# Mutating a nanobody against a Pseudomonadota protein

The target is a Pseudomonadota protein, or one domain of it, annotated as "RNA signal recognition particle 4.5S RNA".

Target sequence: MQYVDGFLAAVPTDKKQEYIEHASMAAEVFRDYGAIRLVENWGDDVPDGEVTSMPMAVQCKPGETVVMSWIIWPSKEARDAGIEAR

Starting nanobody (VHH), numbered sequentially along the chain: QVQLVESGGGLVQAGGSLRLSCAASGFTSRVWRMEWYRQAPGKEREGLAAIGGEGHGTRYADSVKGRFTISRDNAKNTVYLQMNSLKPEDTAVYYCNVIGIDRGLFVSRYWGQGTQVTVSA

Folding the sequences together gives this model.
């Protein structure tokens, strides 16, 4: 049963390339720790919401883009072991 | 705060050897990988060697493979670069780099200030 760590962030829109480079490095780290992969989604046409929304959750400001990410692990046990590996 | 201090640089004749050290301190993050880079004047920074947290996952650039050896001492939190058969084209500022991961799963890269290596003909 796969296990997922999920993340939501607001990233300056003009820093997209820097974010991609960071994400590539992070993906290598997590794979080395036993993750299957890291998935990054740069926001496009993200609903503003009324009661709540992804932009509200991260206090997204003008000039920022919502990014939704997740790490896929083979199991919770593998994820816990990878995080504790040292 | 994180600090990386390179040492061991200097002037050496072609064919000679140097051993660089990089001592890491102030980490609240788990160290995942330690790396060596160099930058010659007017050139882009070039990756040379990398070593993983357990000391087993070593990787080398083709330009230094067989001449340079990376190693680490986890007890001293220090990475080494043994440079043999040095050539004038190895002249550069050498930087160490650490990649760490914190408890929030944030990955960060930290750089040292560099140490000069000059290889004379």

All structures here, and all verdicts on whether binding rises, falls or holds, are computed rather than measured.

## 1. E54D+V107T

Binder Glu54 (CDR2) grazes target Arg86. Binder Val107 (CDR3) lies against target Met25, Ala26, Val29 and Phe30, and its backbone hydrogen-bonds to His22.

Predicted binding deteriorates, so the starting design remains the current lead. The candidate has no reliable pose. Threonine resembles valine in shape, but its hydroxyl may suit this greasy helix face poorly.

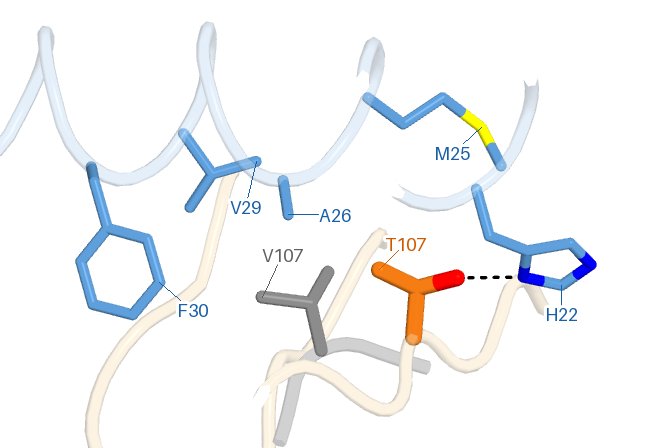
V107T beside target His22, Met25, Ala26, Val29 and Phe30, with the old side chain gray, the new one orange and target residues blue. Only one of the repeated predictions is pictured each time, with dashes for its possible hydrogen bonds; the description keeps to bonds found in a majority of the models.

## 2. V31R+V107I

Binder Val31 (CDR1) brushes target Tyr33, while Val107 covers the Met25 to Phe30 patch.

If tested, this candidate should come out about level with the current lead, which stays. Arg31 reaches target Tyr33 and Ala85, and Ile107 keeps the hydrophobic contacts. The pose shifts, and binder Trp32 gains a hydrogen bond to Tyr33 but leaves Glu28 and Val29, so gains and losses may cancel.

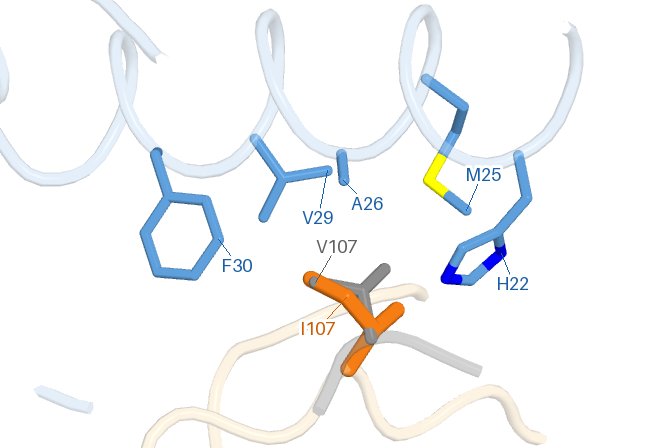
V107I with target His22, Met25, Ala26, Val29 and Phe30.

## 3. I101L+G104N

In CDR3, Ile101 rests against target Phe30 and Tyr33, and Gly104 skims target Phe7.

Predicted affinity increases, and this candidate becomes the current lead. Leu101 meets the same aromatic rings, and Asn104 still only skims Phe7. Leucine may fit the rings better, or asparagine may steady the loop, but the contacts don't explain the gain.

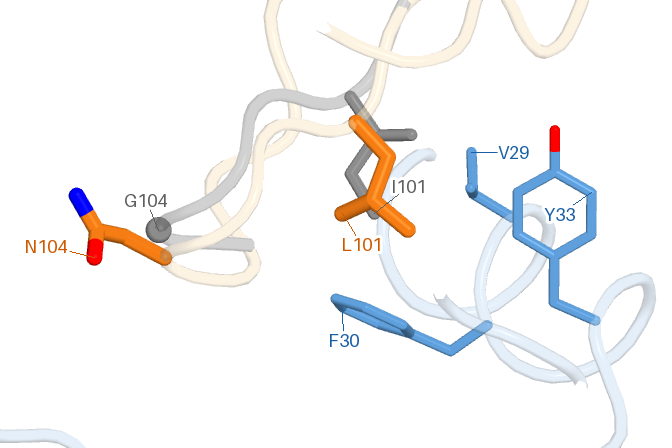
I101L+G104N near target Val29, Phe30 and Tyr33.

## 4. G53L+G100A

Neither binder Gly53 (CDR2) nor Gly100 (CDR3) has a lasting target contact.

The computed verdict is probably a worse binder, and both mutations are dropped. Ala100 stays out of contact, while Leu53 meets target Tyr33 and Arg86 and makes a backbone hydrogen bond to Tyr33. Binder Arg30, however, loses its Tyr33 packing and moves its hydrogen bond from Gly82 to Ile83, which suggests the leucine crowds it.

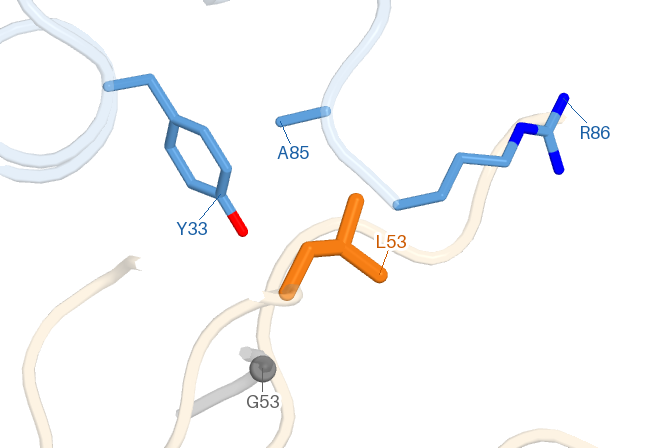
G53L beside target Tyr33, Ala85 and Arg86.

## 5. S29A+G52E

Binder Ser29 (CDR1) and Gly52 (CDR2) make no consistent contact with the target.

Modelled binding improves, so both mutations join the current lead. Neither new residue engages the target, but binder Arg30 gains a hydrogen bond to the Ala81 backbone and Leu101 reaches Val29. The benefit is probably indirect, through loop shape.

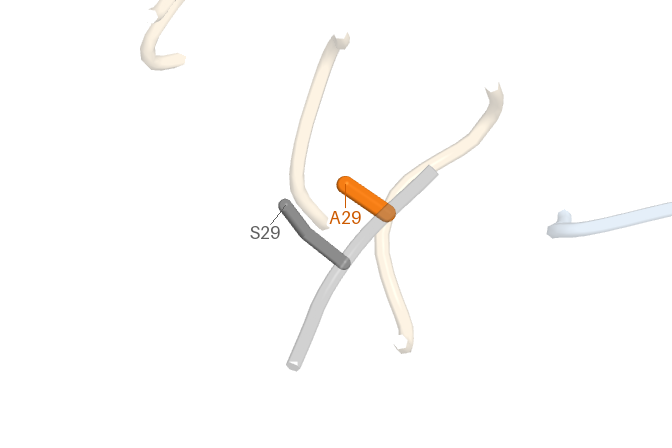
S29A, with no target residue close enough to draw.

## 6. V107D+R109Q

Binder Val107 sits against target Ala26, Val29 and Phe30. Arg109, also in CDR3, grazes target Met25.

This pair should finish far behind the current lead, with no dependable pose predicted. Aspartate is the likelier cause, since burying a charge against hydrophobic side chains is costly.

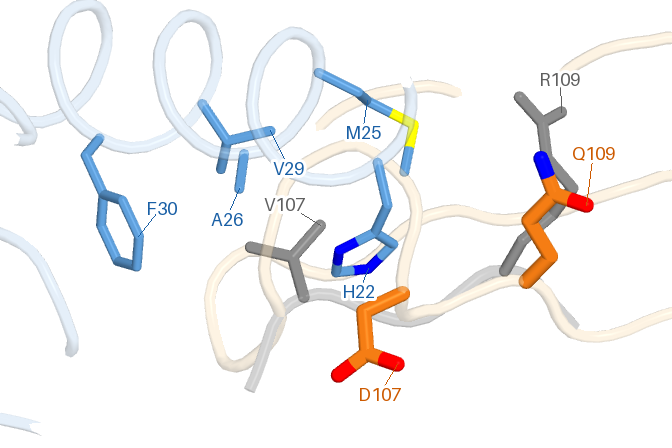
V107D+R109Q laid onto the earlier pose, by target His22, Met25, Ala26, Val29 and Phe30.

## 7. E54D+D102L

Binder Glu54 lightly touches target Tyr33 and Arg86, while Asp102 (CDR3) has no regular target partner.

Predicted affinity decreases sharply, and the model cannot place the binder with confidence. These sparse contacts don't explain the loss. E54D has now appeared in two losing pairs, so glutamate's longer reach may matter.

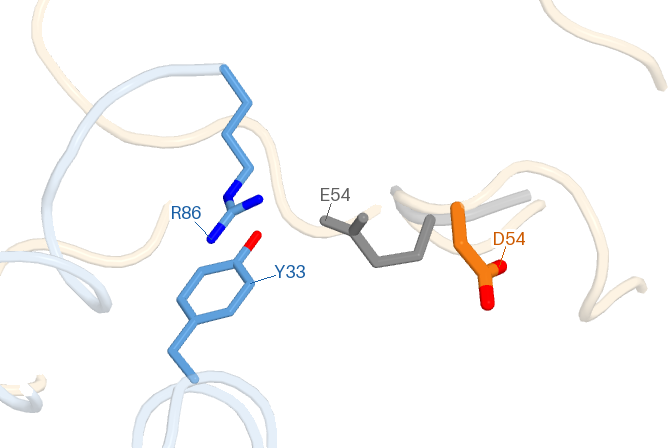
E54D laid onto the earlier pose, near target Tyr33 and Arg86.

## 8. R30V+L105D

Binder Arg30 (CDR1) lies along target Tyr33 and the like-charged Arg86, and hydrogen-bonds to the Ala81 and Gly82 backbone. Leu105 (CDR3) nestles among target Asp5, Phe7, Phe30 and Ile83.

The prediction is probably a much worse binder, with no settled pose. Either mutation could be responsible: valine cannot replace arginine's hydrogen bonds, and aspartate brings negative charge into a mostly hydrophobic site beside Asp5.

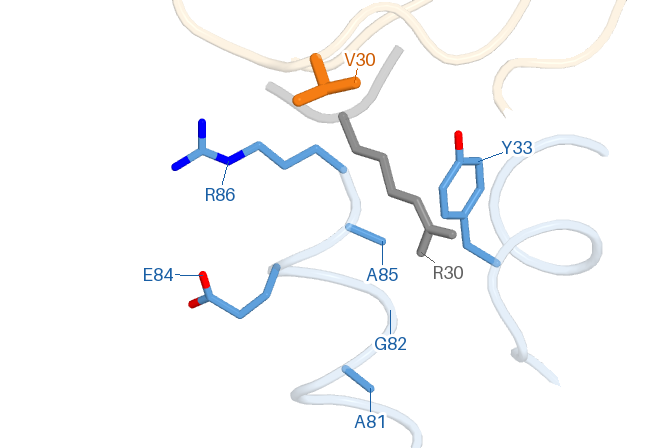
R30V with target Tyr33, Ala81, Gly82 and Arg86.

## 9. R30L+V107T

Binder Arg30 holds the target backbone at Ala81 and Gly82, and Val107 covers Ala26, Val29 and Phe30.

Computed binding deteriorates severely, and no trustworthy pose emerges. The pair plausibly has its chemistry backwards, removing hydrogen-bond donors where they are used and adding a hydroxyl to a nonpolar contact.

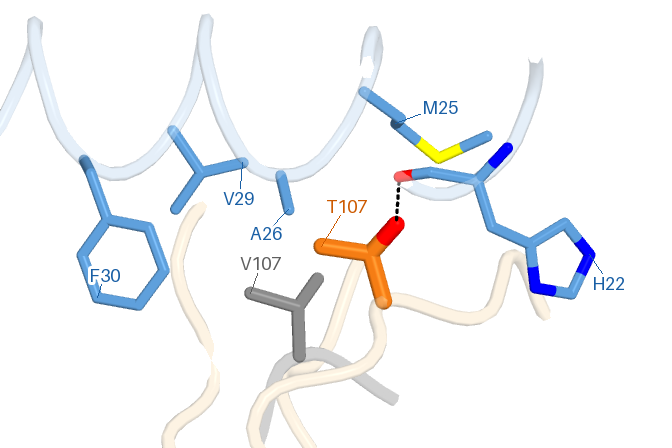
V107T by target His22, Met25, Ala26, Val29 and Phe30.

## 10. L101V+D102Q

Binder Leu101 contacts target Val29, Phe30 and Tyr33, whereas Asp102 has no stable contact.

A test is expected to put this candidate far behind the current lead, and its placement is uncertain. Valine may be too short for the aromatic patch. Both replacements of Asp102 have also been in losing pairs, so it may support the loop.

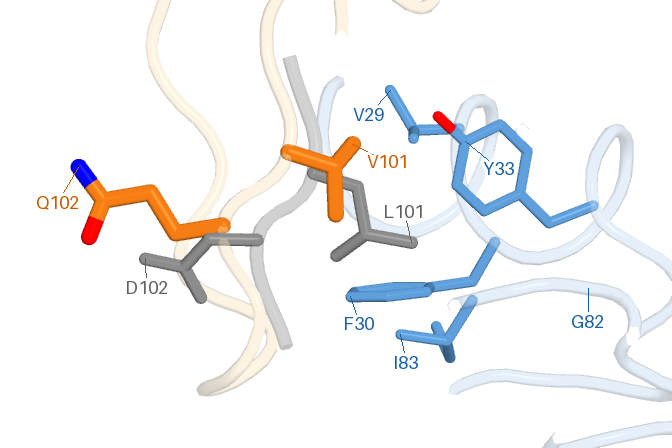
L101V+D102Q near target Val29, Phe30, Tyr33 and Ile83.

## 11. A29Q+V31G

Binder Ala29 has no persistent contact, and Val31 makes a backbone hydrogen bond to target Tyr33.

Modelled affinity decreases steeply, leaving no convincing pose. Glycine can still form backbone hydrogen bonds, but its flexibility may loosen CDR1 between Arg30 and Trp32. Gln29 could also contribute.

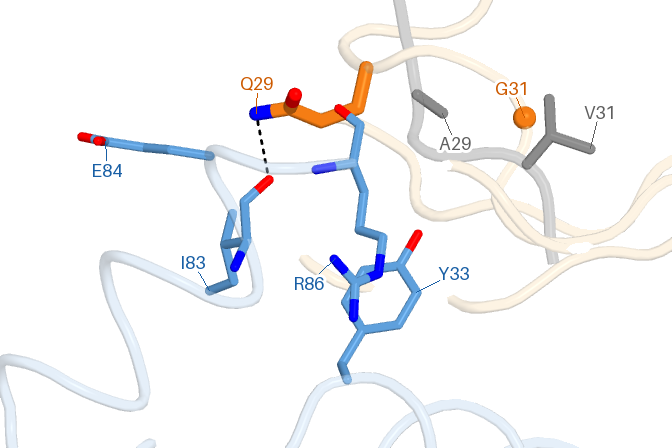
A29Q+V31G near target Tyr33, Ile83, Glu84 and Arg86.

## 12. R30V+V107W

Binder Arg30 bonds to the target's Ala81 and Gly82 backbone, while Val107 fits against the helix carrying Ala26 and Val29.

On the computed evidence, this is probably a far weaker binder, and its pose is unresolved. Tryptophan may be too bulky here, although losing Arg30 could suffice.

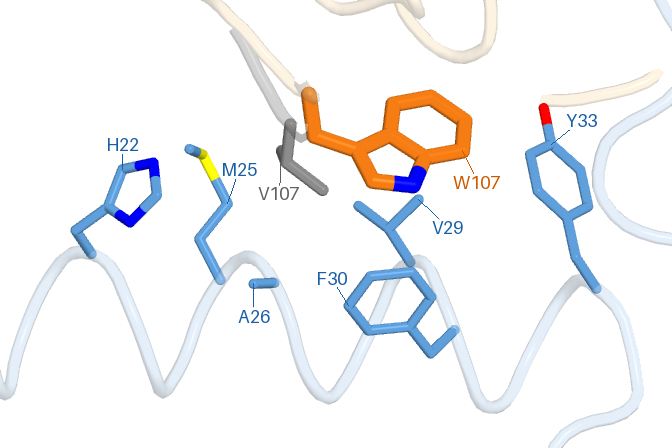
V107W laid onto the earlier pose, by target His22, Ala26, Val29, Phe30 and Tyr33.

## 13. T28S+R30M

Binder Thr28 (CDR1) just reaches target Ala85. Arg30 contacts Tyr33 and Arg86 and bonds to the nearby target backbone.

Predicted binding deteriorates greatly. Ser28 makes no lasting contact, Met30 merely brushes Tyr33, and binder Trp32 loses its backbone hydrogen bond to Tyr33. Methionine is long and flexible too, so arginine's polar tip is probably what is missed.

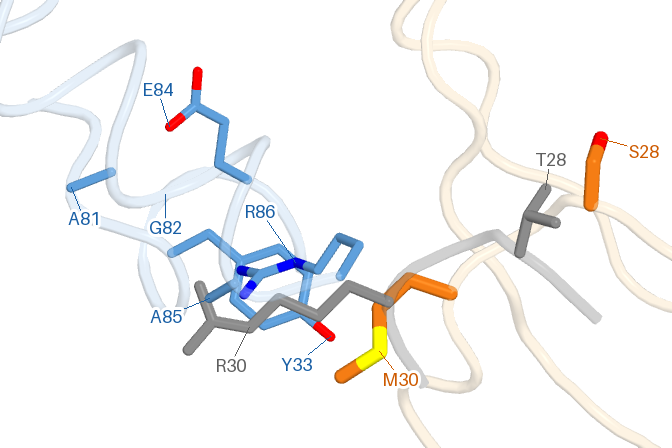
T28S+R30M with target Tyr33, Ala81, Gly82, Ala85 and Arg86.

## 14. E54L+N104Q

Binder Glu54 grazes target Tyr33 and Arg86, and Asn104 skims target Phe7.

By prediction, this pair should trail the current lead. Leu54 settles against target Asp32 and Tyr33, Gln104 leaves Phe7, and binder Arg33 gains a salt bridge to target Glu28. The added contacts don't explain the decline, but losing a negative charge near Arg86 might.

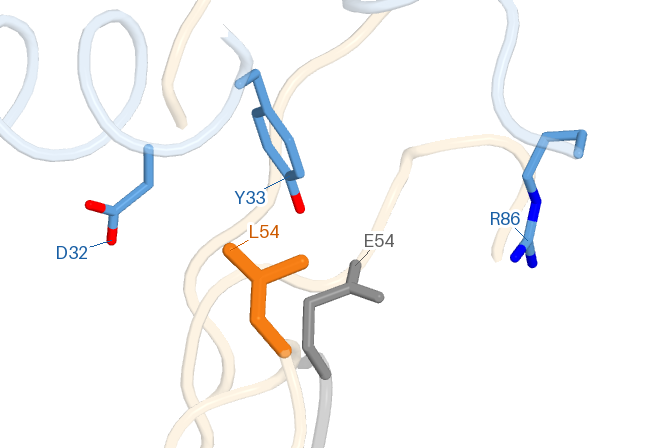
E54L beside target Asp32, Tyr33 and Arg86.

## 15. T28W+L101H

Binder Thr28 brushes target Ala85, and Leu101 lies against Val29, Phe30 and Tyr33.

Computed affinity decreases. Trp28 finds no steady partner. His101 hydrogen-bonds to Tyr33 but gives up Val29 and Phe30. Binder Phe106 reaches target His22, while CDR1 loses hydrogen bonds to Ala81 and Tyr33. The new polar contact apparently cannot repay these losses.

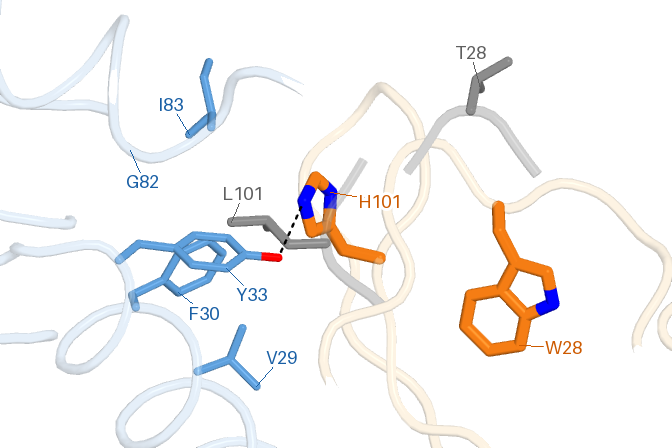
T28W+L101H near target Val29, Phe30, Tyr33 and Ile83.

## 16. I99F+R103L

In CDR3, Ile99 leans on target Met25, and Arg103 grazes target Ile83.

The modelled verdict is probably a much poorer binder, without a credible pose. The phenyl ring may not fit beside Met25, or leucine may be unfavorable at a loop position with little target to cover it.

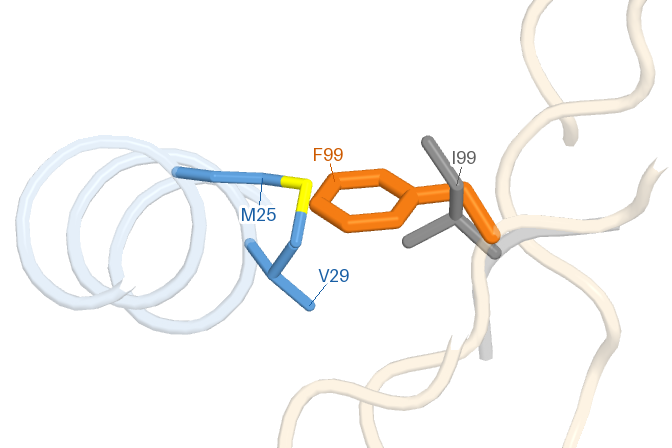
I99F laid onto the earlier pose, near target Met25 and Val29.

## 17. L101R+L105D

Binder Leu101 and Leu105 both touch target Phe30. Leu101 also meets Val29 and Tyr33, and Leu105 meets Asp5, Phe7 and Ile83.

Predicted binding deteriorates drastically, and no reliable pose is found. Charged groups probably lose too much hydration on entering this largely hydrophobic surface.

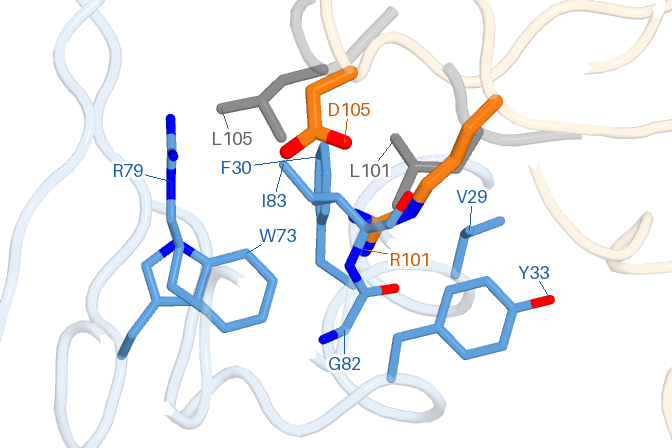
L101R+L105D laid onto the earlier pose, among target Val29, Phe30, Tyr33, Trp73, Arg79 and Ile83.

## 18. G100A+F106L

Neither Gly100 nor Phe106, both in CDR3, keeps a steady target contact.

If tested, this candidate should come out ahead, so it becomes the current lead. The new residues also stay clear of the target, and Leu101 loses Val29, so contacts don't explain the gain. A better-organized loop might. G100A's presence here points to G53L as the problem in candidate 4, though the backgrounds differ.

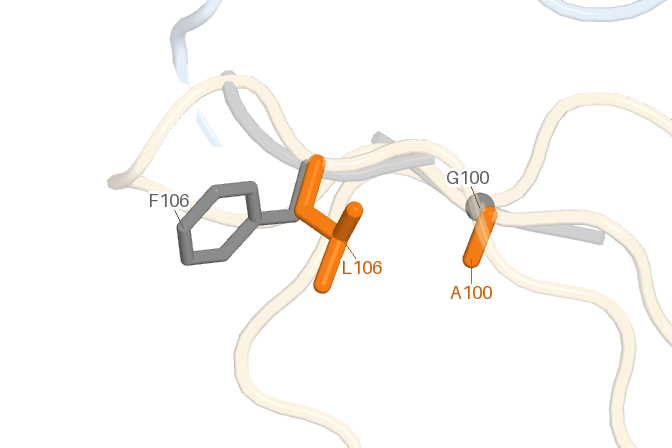
G100A+F106L, with no target residue close enough to draw.

## 19. R30Q+I99S

Binder Arg30 contacts target Tyr33 and Arg86 and hydrogen-bonds to the Gly82 backbone. Ile99 rests on target Met25.

Predicted affinity decreases heavily, with no clear pose, and the current lead stands. Glutamine donates hydrogen bonds but may lack arginine's reach, while serine offers Met25 little hydrophobic surface.

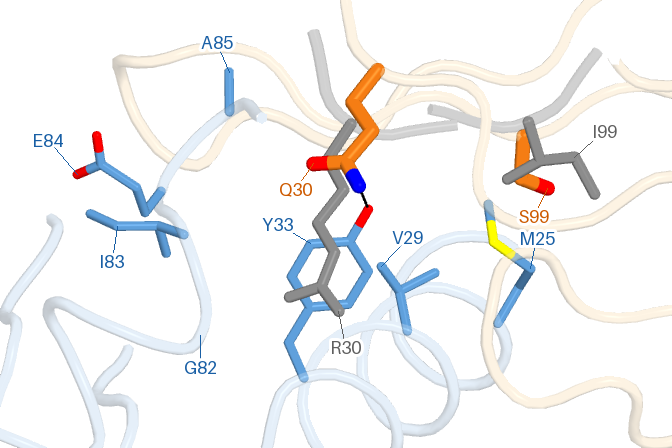
R30Q+I99S near target Met25, Val29, Tyr33, Gly82 and Ile83.

## The final design

Candidate 18 is the overall best, carrying S29A+G52E+G100A+I101L+G104N+F106L. It is predicted to bind far better than the starting design, with a confidently modelled interface.

Final sequence: QVQLVESGGGLVQAGGSLRLSCAASGFTARVWRMEWYRQAPGKEREGLAAIEGEGHGTRYADSVKGRFTISRDNAKNTVYLQMNSLKPEDTAVYYCNVIALDRNLLVSRYWGQGTQVTVSA

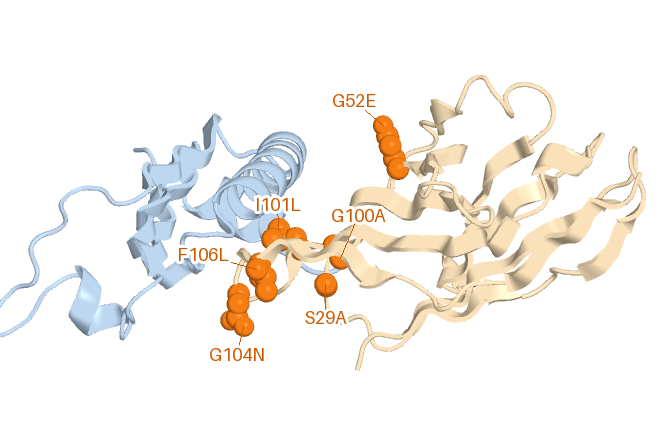
The final complex, with the target pale blue, the binder pale orange and side chains that differ from the start as orange spheres.

## What this target wants

The predictions favor medium-sized aliphatic side chains in CDR3: Ile99 on target Met25, Leu101 on Phe30, Tyr33 and Ile83, Leu105 among Phe7, Phe30 and Ile83, and Val107 on Ala26, Val29 and Phe30. Isoleucine appears tolerable at 101 and 107.

In CDR1, they favor Arg30 for its hydrogen bond to the target's Gly82 backbone, despite the nearby Arg86. Every candidate replacing it is predicted to bind far worse. Binder Trp32, never mutated here, lies against target Glu28, Val29, Asp32 and Tyr33 and hydrogen-bonds to Asp32 and Tyr33. In CDR2, Glu54 ends up in a salt bridge with target Arg86 and looks worth keeping.

The predictions disfavor charged, polar, undersized or bulky aromatic replacements at the CDR3 contact positions, as well as glycine at 31 and leucine at 53. The gains come from a conservative swap and from loop positions with little target contact. Since every mutation comes in a pair, credit and blame for single residues remain inferences.